# Reading a Binder Interface, One Change at a Time

The target is a response regulator from Streptomyces, containing a CheY-like receiver domain and an HTH DNA-binding domain (the sequence shown may be only one of these).

Target sequence: MTTLTGGPVRRIPADGSTGRLSPRDVQILAGLARGHTAATIASNLETTEWSVKSRTRRMAILWQITGAHHAALVDRAYRHGHLIVVRQRALPPLTGRLAQVLECAACGLGVRATAADIGISTETVRTHRQRLLQKLGAPCMARAVAVAWEAGILGPLPRREAHHA

Starting binder, the first parent sequence: SDEEFFLSLSDGERRELLSSFAKLADKFMPDDDDDDDFDYDEYDRKLYKAFSKRYRKKGYSDEEIRLIFYFLEENGPDYLDQ

Predicted complex (target, then binder):
Amino acid sequence: MTTLTGGPVRRIPADGSTGRLSPRDVQILAGLARGHTAATIASNLETTEWSVKSRTRRMAILWQITGAHHAALVDRAYRHGHLIVVRQRALPPLTGRLAQVLECAACGLGVRATAADIGISTETVRTHRQRLLQKLGAPCMARAVAVAWEAGILGPLPRREAHHA
Amino acid sequence: SDEEFFLSLSDGERRELLSSFAKLADKFMPDDDDDDDFDYDEYDRKLYKAFSKRYRKKGYSDEEIRLIFYFLEENGPDYLDQ
């Protein structure tokens, strides 16, 4: 965060580290998990895109997600119990690069960071992301992460790979 | 504090500031919510510059503008959604 006041302290609520989310914040996470855009979520909640995007940025800061990426927010929402898996899906297993790319997205790595982490080109990461979306029937990576949770591909156990870094 | 200052303003001033901030913020936000390369520092600079320009013309001091901007950036959504 860039502070225009030059202050040494960000104005995050003192208990922001506890994971206390408002009902509005949870509704936004649910919308992201459904693959909705900020515009759609704002319309559904009768608020502004600014409110939606500002709240998502605050949640990313709270959870130390460096890119404020929606896919990682959805992963954290399931891990912290703000969203729950209601019905499990049966899906083909993910293997190789698709599994790695999914894990990177769930950890909050964007295309460039994923490329660096795996050691492949950004063009190849984008190709794998598109294949992953097609395989999971998702319009975006945030929905893909939600589908992966519903299918048991992602779960509550800690990740052991560099993706957590 | 920035909260005390903001709450000391009239209802009309607070509503106008919030509405203006939200409109400017929407103007500069990315169309692609999943943009890994979006420069949030540049976003904050552009937003502050536009907000400051408008409210300096309305007679707010630089310190008042900073207090209001910081409060709205941190707390505006909560205030809007009450």

The structures and the effects of every change were computed from models of the interface, not measured by experiment.

## Helix 2, the acidic loop and helix 3

Problem: A25 lies on the binder's helix 2. What happens if its small, nonpolar side chain becomes an acid, A25D?

Solution: A25D is predicted to impair binding severely, so the parent sequence stays as it is. In the parent, A25 rests against the target's W50. With D25, the model no longer settles on a reliable arrangement of the two chains. A likely reason is that a charged group is a poor partner for a large, mostly nonpolar aromatic ring.

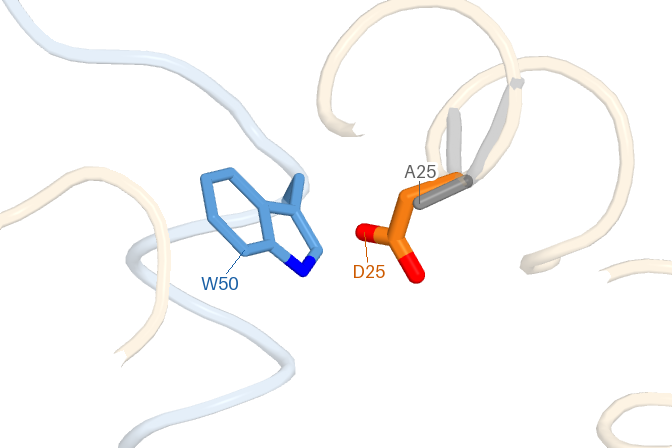
A25D beside the target's W50, with the old side chain in gray, the new one in orange and the target in blue, the variant being laid onto the earlier pose. Each close-up shows one of several predicted models, with close polar atoms joined by dashes; the text goes by what most predictions agree on, which may be fewer bonds.

Problem: P30 is in the loop that follows helix 2. Does the interface notice when the rigid proline becomes a small polar serine, P30S?

Solution: Predicted affinity is essentially unchanged, and the parent sequence is kept. Residue 30 hydrogen-bonds to the target's K53 through its own backbone, and S30 still does so. That probably explains the tolerance, since the side chain is not what makes this bond. Elsewhere, L18 loses its contact with the target's W50, while D33 and Y70 of the binder pick up new contacts.

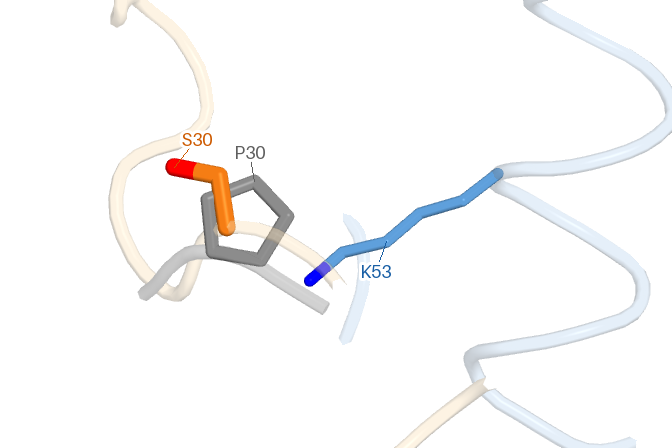
P30S in the binder's loop, shown with the target's K53.

Problem: Y40 is on helix 3. Could a smaller, more polar ring do its job, as in Y40H?

Solution: Y40H ranks lower than the parent sequence, which therefore stands. Both side chains lie against the target's R57, and H40 even adds a hydrogen bond to the backbone of the target's I65. The binder's P77, however, loses its backbone hydrogen bond to the target's R55. The smaller ring may offer R57 less surface, a loss the extra bond does not seem to repay.

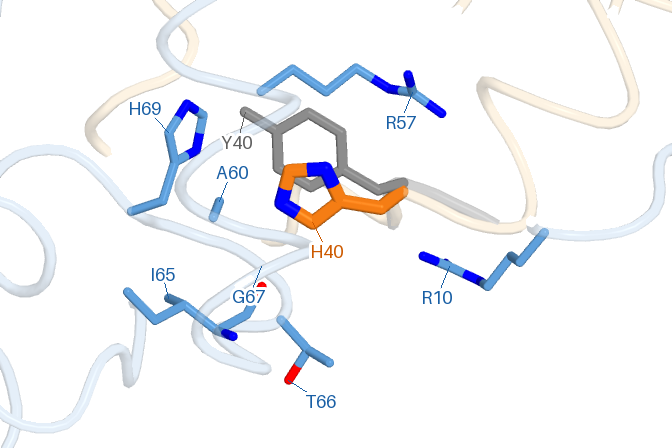
Y40H with the target's R10, R57, A60, I65, T66, G67 and H69, the old binder being laid onto the new pose.

Problem: D26, on helix 2, carries a negative charge. What does the interface make of a small, neutral replacement, D26S?

Solution: D26S is predicted to boost binding, and it becomes the new parent sequence. This is surprising from the contacts alone: D26 touches the target's W50 and hydrogen-bonds to its backbone, whereas S26 scarcely reaches that residue. The listed contacts do not explain the gain. It may be that a small, uncharged side chain simply suits this spot better than an acid does.

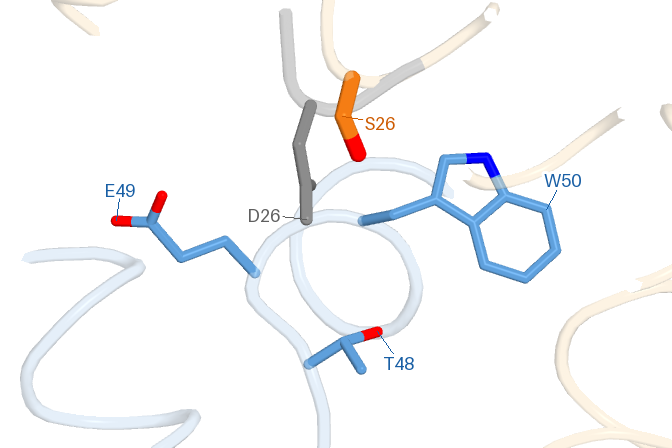
D26S on helix 2, shown with the target's T48, E49 and W50.

## Helix 4

Problem: E74 is on helix 4. What if this acid gives way to a greasy leucine, E74L?

Solution: There is no meaningful difference in predicted affinity, and the parent sequence remains. E74 lies against the target's R10, and its backbone hydrogen-bonds to the target's R58. L74 keeps the backbone bond and swaps R10 for the target's nonpolar I61 and L62. The whole pose shifts, with contacts won and lost elsewhere, including the loss of the salt bridge from the binder's E73 to the target's R57. The new nonpolar contacts may offset what is given up.

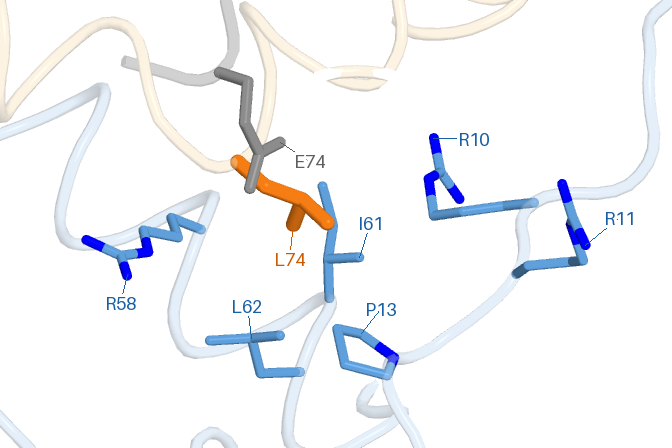
E74L on helix 4, shown with the target's R10, R11, P13, R58, I61 and L62.

Problem: P77 sits further along the same helix, in a neighborhood rich in arginine. Would an acid do well there, as in P77E?

Solution: Binding is predicted to diminish drastically, and the parent sequence is retained. P77 touches the target's W50, S51, S54 and R55, and its backbone hydrogen-bonds to R55. With E77, the model finds no arrangement it can trust. Nearby positive charge is evidently not enough; the likely cost is a charged side chain where a compact nonpolar one met W50.

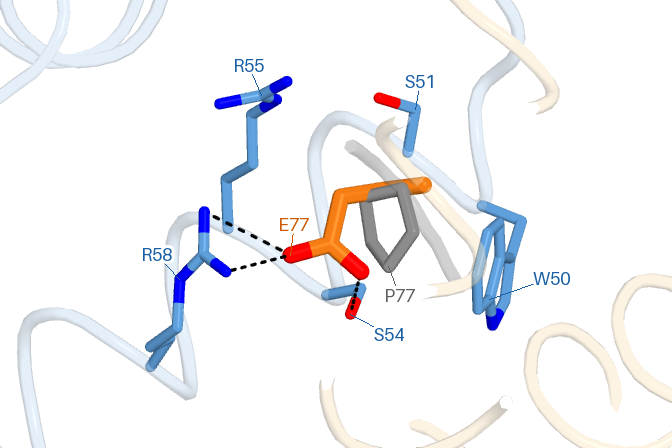
P77E on helix 4, shown with the target's W50, S51, S54, R55 and R58.

Problem: E73 is the neighbor of E74. Does it tolerate a nonpolar side chain equally well, as in E73I?

Solution: It does not: E73I ranks far lower, and the parent sequence holds. E73 forms a salt bridge with the target's R57. I73 cannot, and rests against the target's R10 instead as the pose shifts. Removing a negative charge that faces arginines is the probable cost. The bridge itself cannot be the whole story, because E74L also loses it without a predicted penalty, though there the acid at 73 is still present.

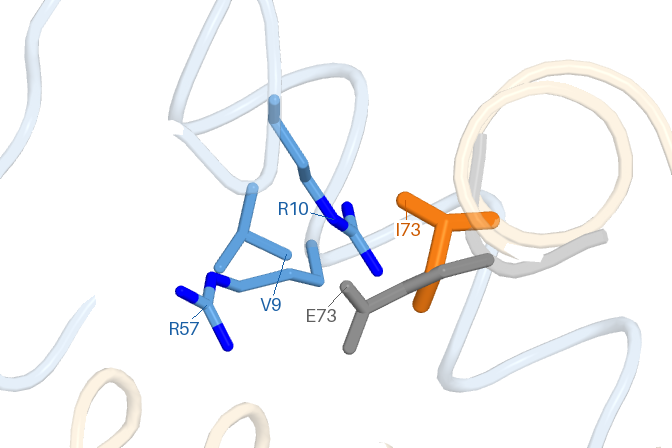
E73I on helix 4, shown with the target's V9, R10 and R57.

## The loop at M29

Problem: M29 lies in the loop after helix 2. Is a shorter nonpolar side chain, M29V, a fair substitute?

Solution: Predicted affinity is much lower for M29V, so the parent sequence carries on. The long, flexible M29 reaches both W50 and K53 of the target, while V29 touches only K53. The lost contact with W50 plausibly contributes, since valine is the shorter side chain.

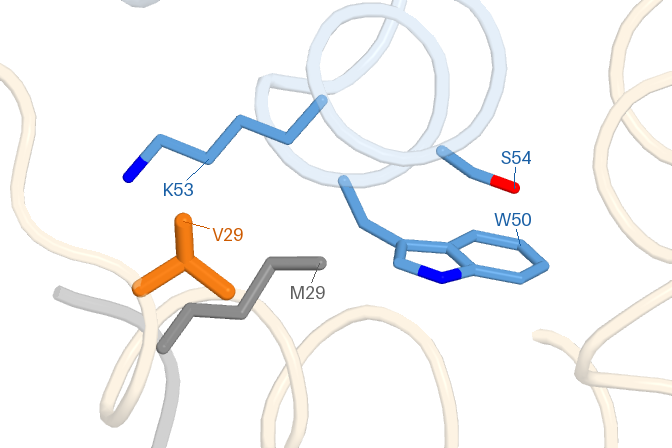
M29V in the binder's loop, shown with the target's W50, K53 and S54.

Problem: If reach matters at this position, would a large aromatic side chain serve, as in M29F?

Solution: M29F is also predicted to impair binding, though less than M29V does, and the parent sequence is unchanged. F29 touches both W50 and K53, just as M29 does, so the contacts do not explain the drop. Perhaps the bulkier, stiffer ring fits less comfortably, but that is only a guess.

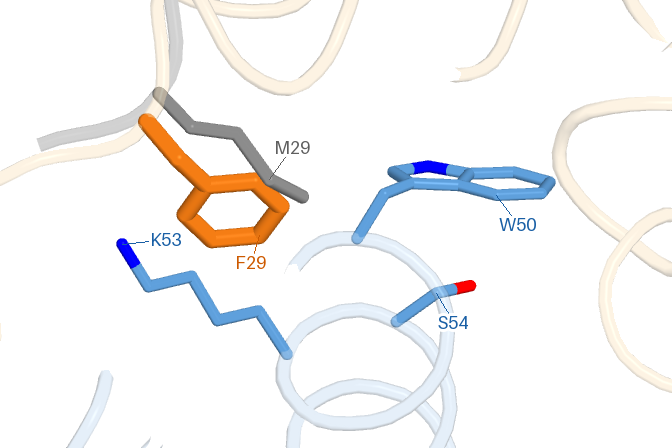
M29F in the binder's loop, shown with the target's W50, K53 and S54.

## Around W50 and the arginines

Problem: D78 is on helix 4. Can an aromatic side chain take the place of its negative charge, as in D78Y?

Solution: The variant ranks lower, leaving the parent sequence in place. D78 forms salt bridges with the target's R55 and R58; Y78 makes only a faint contact with R55, and the binder's P77 loses its own contact there. The simplest inference is that a neutral ring cannot replace an acid between two arginines.

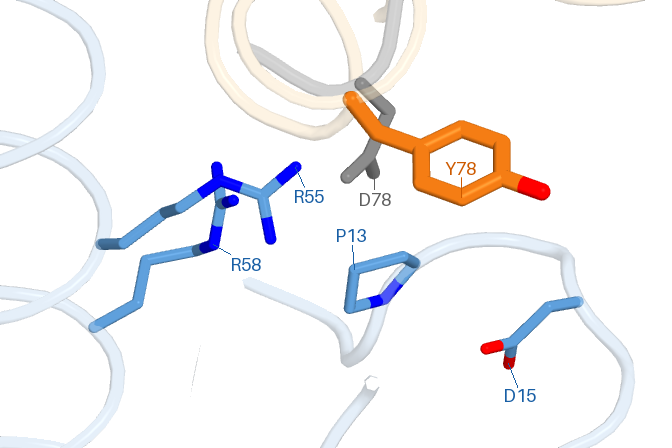
D78Y on helix 4, shown with the target's P13, D15, R55 and R58.

Problem: Back at P77, would a shorter acid behave differently from glutamate? The change is P77D.

Solution: P77D is predicted to diminish binding greatly, and the parent sequence survives again. As with E77, the model cannot place the complex reliably, and P77's contacts with W50, S51, S54 and R55 have no dependable replacement. The shared feature of the two variants is negative charge, which supports the view that this spot favors a nonpolar side chain.

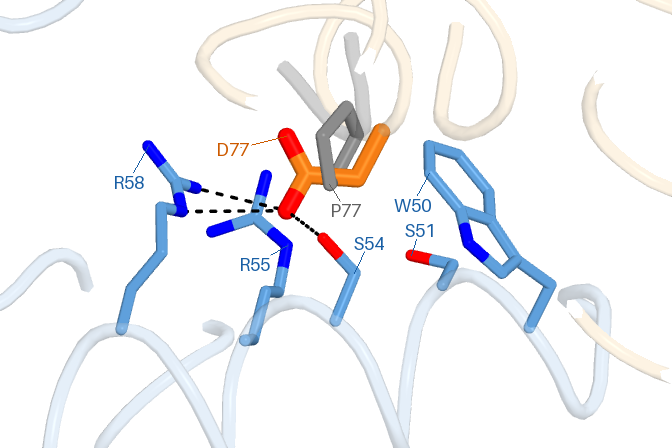
P77D on helix 4, shown with the target's W50, S51, S54, R55 and R58.

Problem: S26, now part of the parent sequence, is small and makes little contact. Could a large aromatic ring find more to hold, as in S26Y?

Solution: More contact, yet a lower rank: the parent sequence keeps S26. Y26 touches the target's E49 and W50 and hydrogen-bonds to E49, but the binder's E73 loses its salt bridge with the target's R57. The bulk of tyrosine may disturb the surrounding fit, making the local gains a poor bargain.

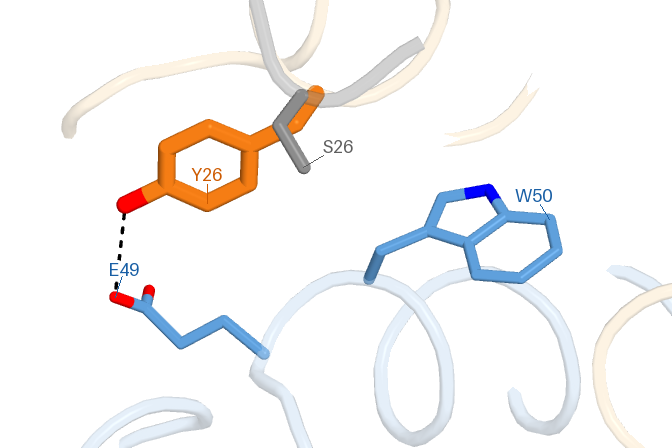
S26Y on helix 2, shown with the target's E49 and W50.

Problem: D81 is close to the end of the binder. Does its charge matter there, or will a nonpolar side chain do, as in D81V?

Solution: The change is predicted to be highly damaging, and the parent sequence is kept. D81 forms salt bridges with the target's R24 and R55 and hydrogen-bonds to its T47 and S51. Valine can do neither, and the model offers no reliable pose for the variant. Loss of charge and polarity is the likely cause.

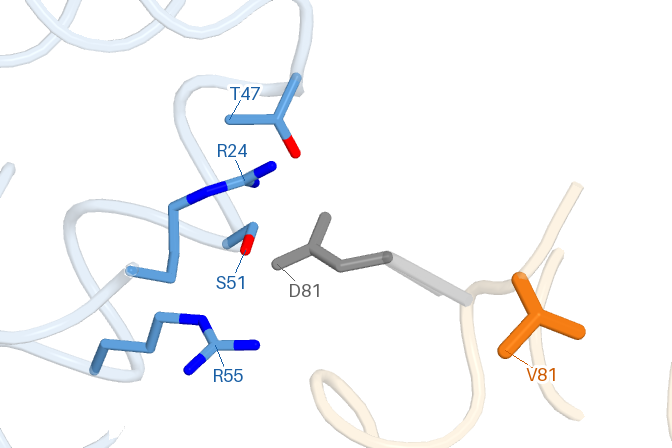
D81V near the binder's end, shown with the target's R24, T47, S51 and R55, the variant being laid onto the earlier pose.

Problem: What if E73 becomes a proline, a residue that usually disrupts the middle of a helix? The change is E73P.

Solution: E73P ranks far below the parent sequence, which continues. The salt bridge to the target's R57 has no substitute, and the pose is no longer dependable. Proline's effect on the helix may add to the harm, but E73I fares badly too, so the missing acid is the inference that fits both.

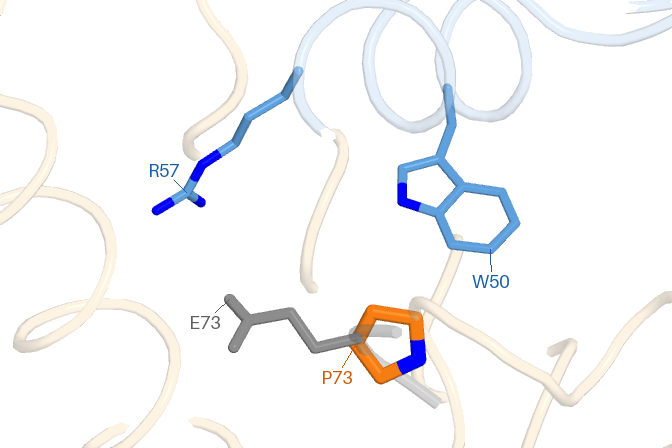
E73P on helix 4, shown with the target's W50 and R57, the variant being laid onto the earlier pose.

## Helix 3 and its neighbors

Problem: Position 40 returns, this time with a larger aromatic side chain. What does Y40W do?

Solution: Y40W is predicted to boost binding by a wide margin and becomes the new parent sequence. Both Y40 and W40 lie against the target's R57, so the list of contacts looks the same. Size offers a plausible reason: tryptophan can present a broader aromatic surface to the arginine, in keeping with the lower rank of the smaller histidine.

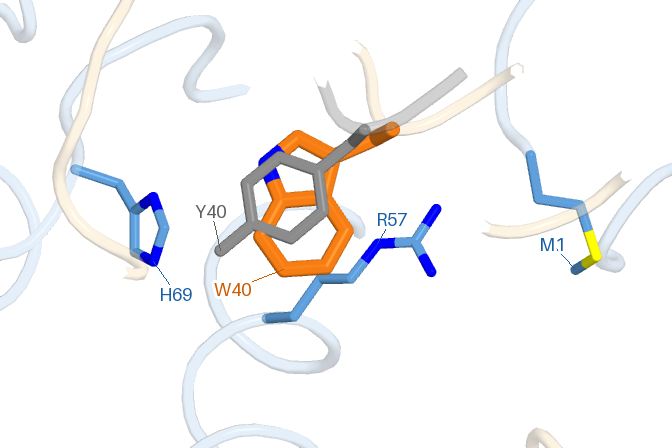
Y40W on helix 3, shown with the target's M1, R57 and H69.

Problem: E74 accepts leucine. Does it matter if the acid is kept but shortened, as in E74D?

Solution: Hardly at all: predicted affinity stays about level, and the parent sequence is not replaced. D74 keeps the backbone hydrogen bond to the target's R58 and adds a salt bridge with the target's R11, while P77 regains a backbone hydrogen bond to R55. These additions bring no clear predicted benefit, and the contacts do not say why.

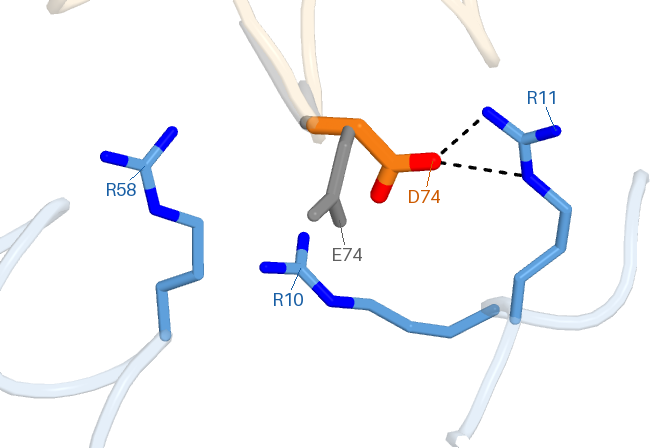
E74D on helix 4, shown with the target's R10, R11 and R58.

Problem: D41 is next to W40 on helix 3. Is its charge dispensable, as D41T would test?

Solution: D41T is predicted to impair binding, so the parent sequence stands. D41 makes only slight contact with the target's M1, and T41 makes none that lasts. The larger differences are at a distance: D31, D33 and D34 in the binder's loop lose contacts with the target's K53 and A68, while P77 and L80 gain some. Those losses may explain the drop, but how this change causes them is unclear.

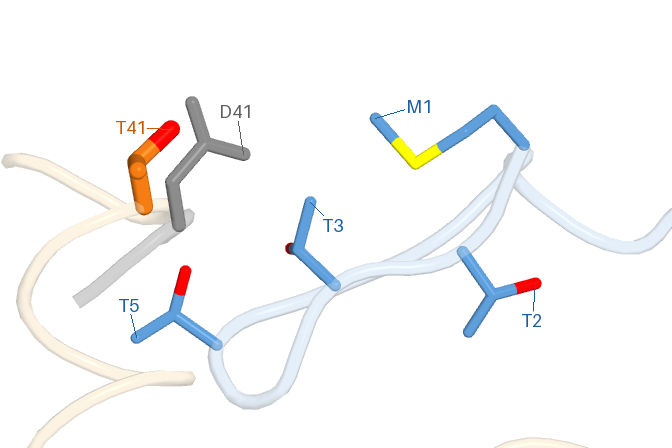
D41T on helix 3, shown with the target's M1, T2, T3 and T5.

## The resulting design and what the target wants

The best design carries two changes from the start, D26S and Y40W, and is predicted to bind far better than the starting binder.

Final binder: SDEEFFLSLSDGERRELLSSFAKLASKFMPDDDDDDDFDWDEYDRKLYKAFSKRYRKKGYSDEEIRLIFYFLEENGPDYLDQ

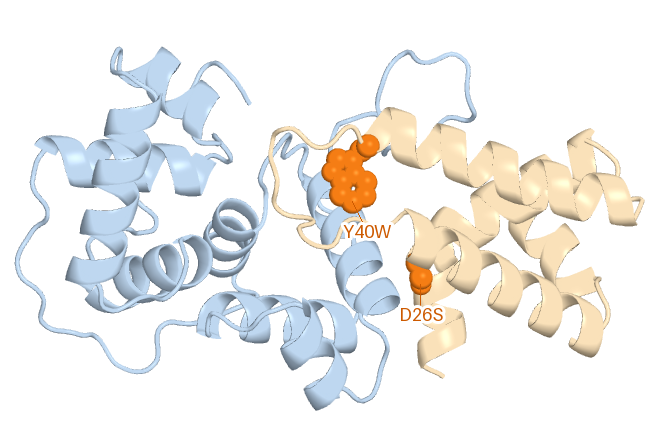
The whole final complex, with the target in pale blue, the binder in pale orange and the side chains that differ from the start as orange spheres.

The predictions favor a binder that matches two features of this target: the broad aromatic surface of W50 and the cluster of arginines around it.

Against W50, they favor compact nonpolar side chains at positions 25 and 77, where every acid tried is strongly disfavored. Position 29 favors methionine: valine loses contact with W50, and phenylalanine ranks lower without an obvious reason. At 26, small and neutral serine ranks above both aspartate and tyrosine, so filling every gap is not a safe rule.

Against the arginines, the predictions favor acids at 73, 78 and 81, facing R57, R55 with R58, and R24 with R55. Neutral replacements rank lower at all three. Position 40 wants a large aromatic side chain against R57, with tryptophan best, then tyrosine, then histidine.

Positions 30 and 74 are forgiving in the variants tried, perhaps because their steady contacts come from the backbone. D41 seems worth keeping, though its role is less clear. Above all, avoid placing charge against W50 or taking it away from the arginines, and do not judge a change by its number of contacts alone.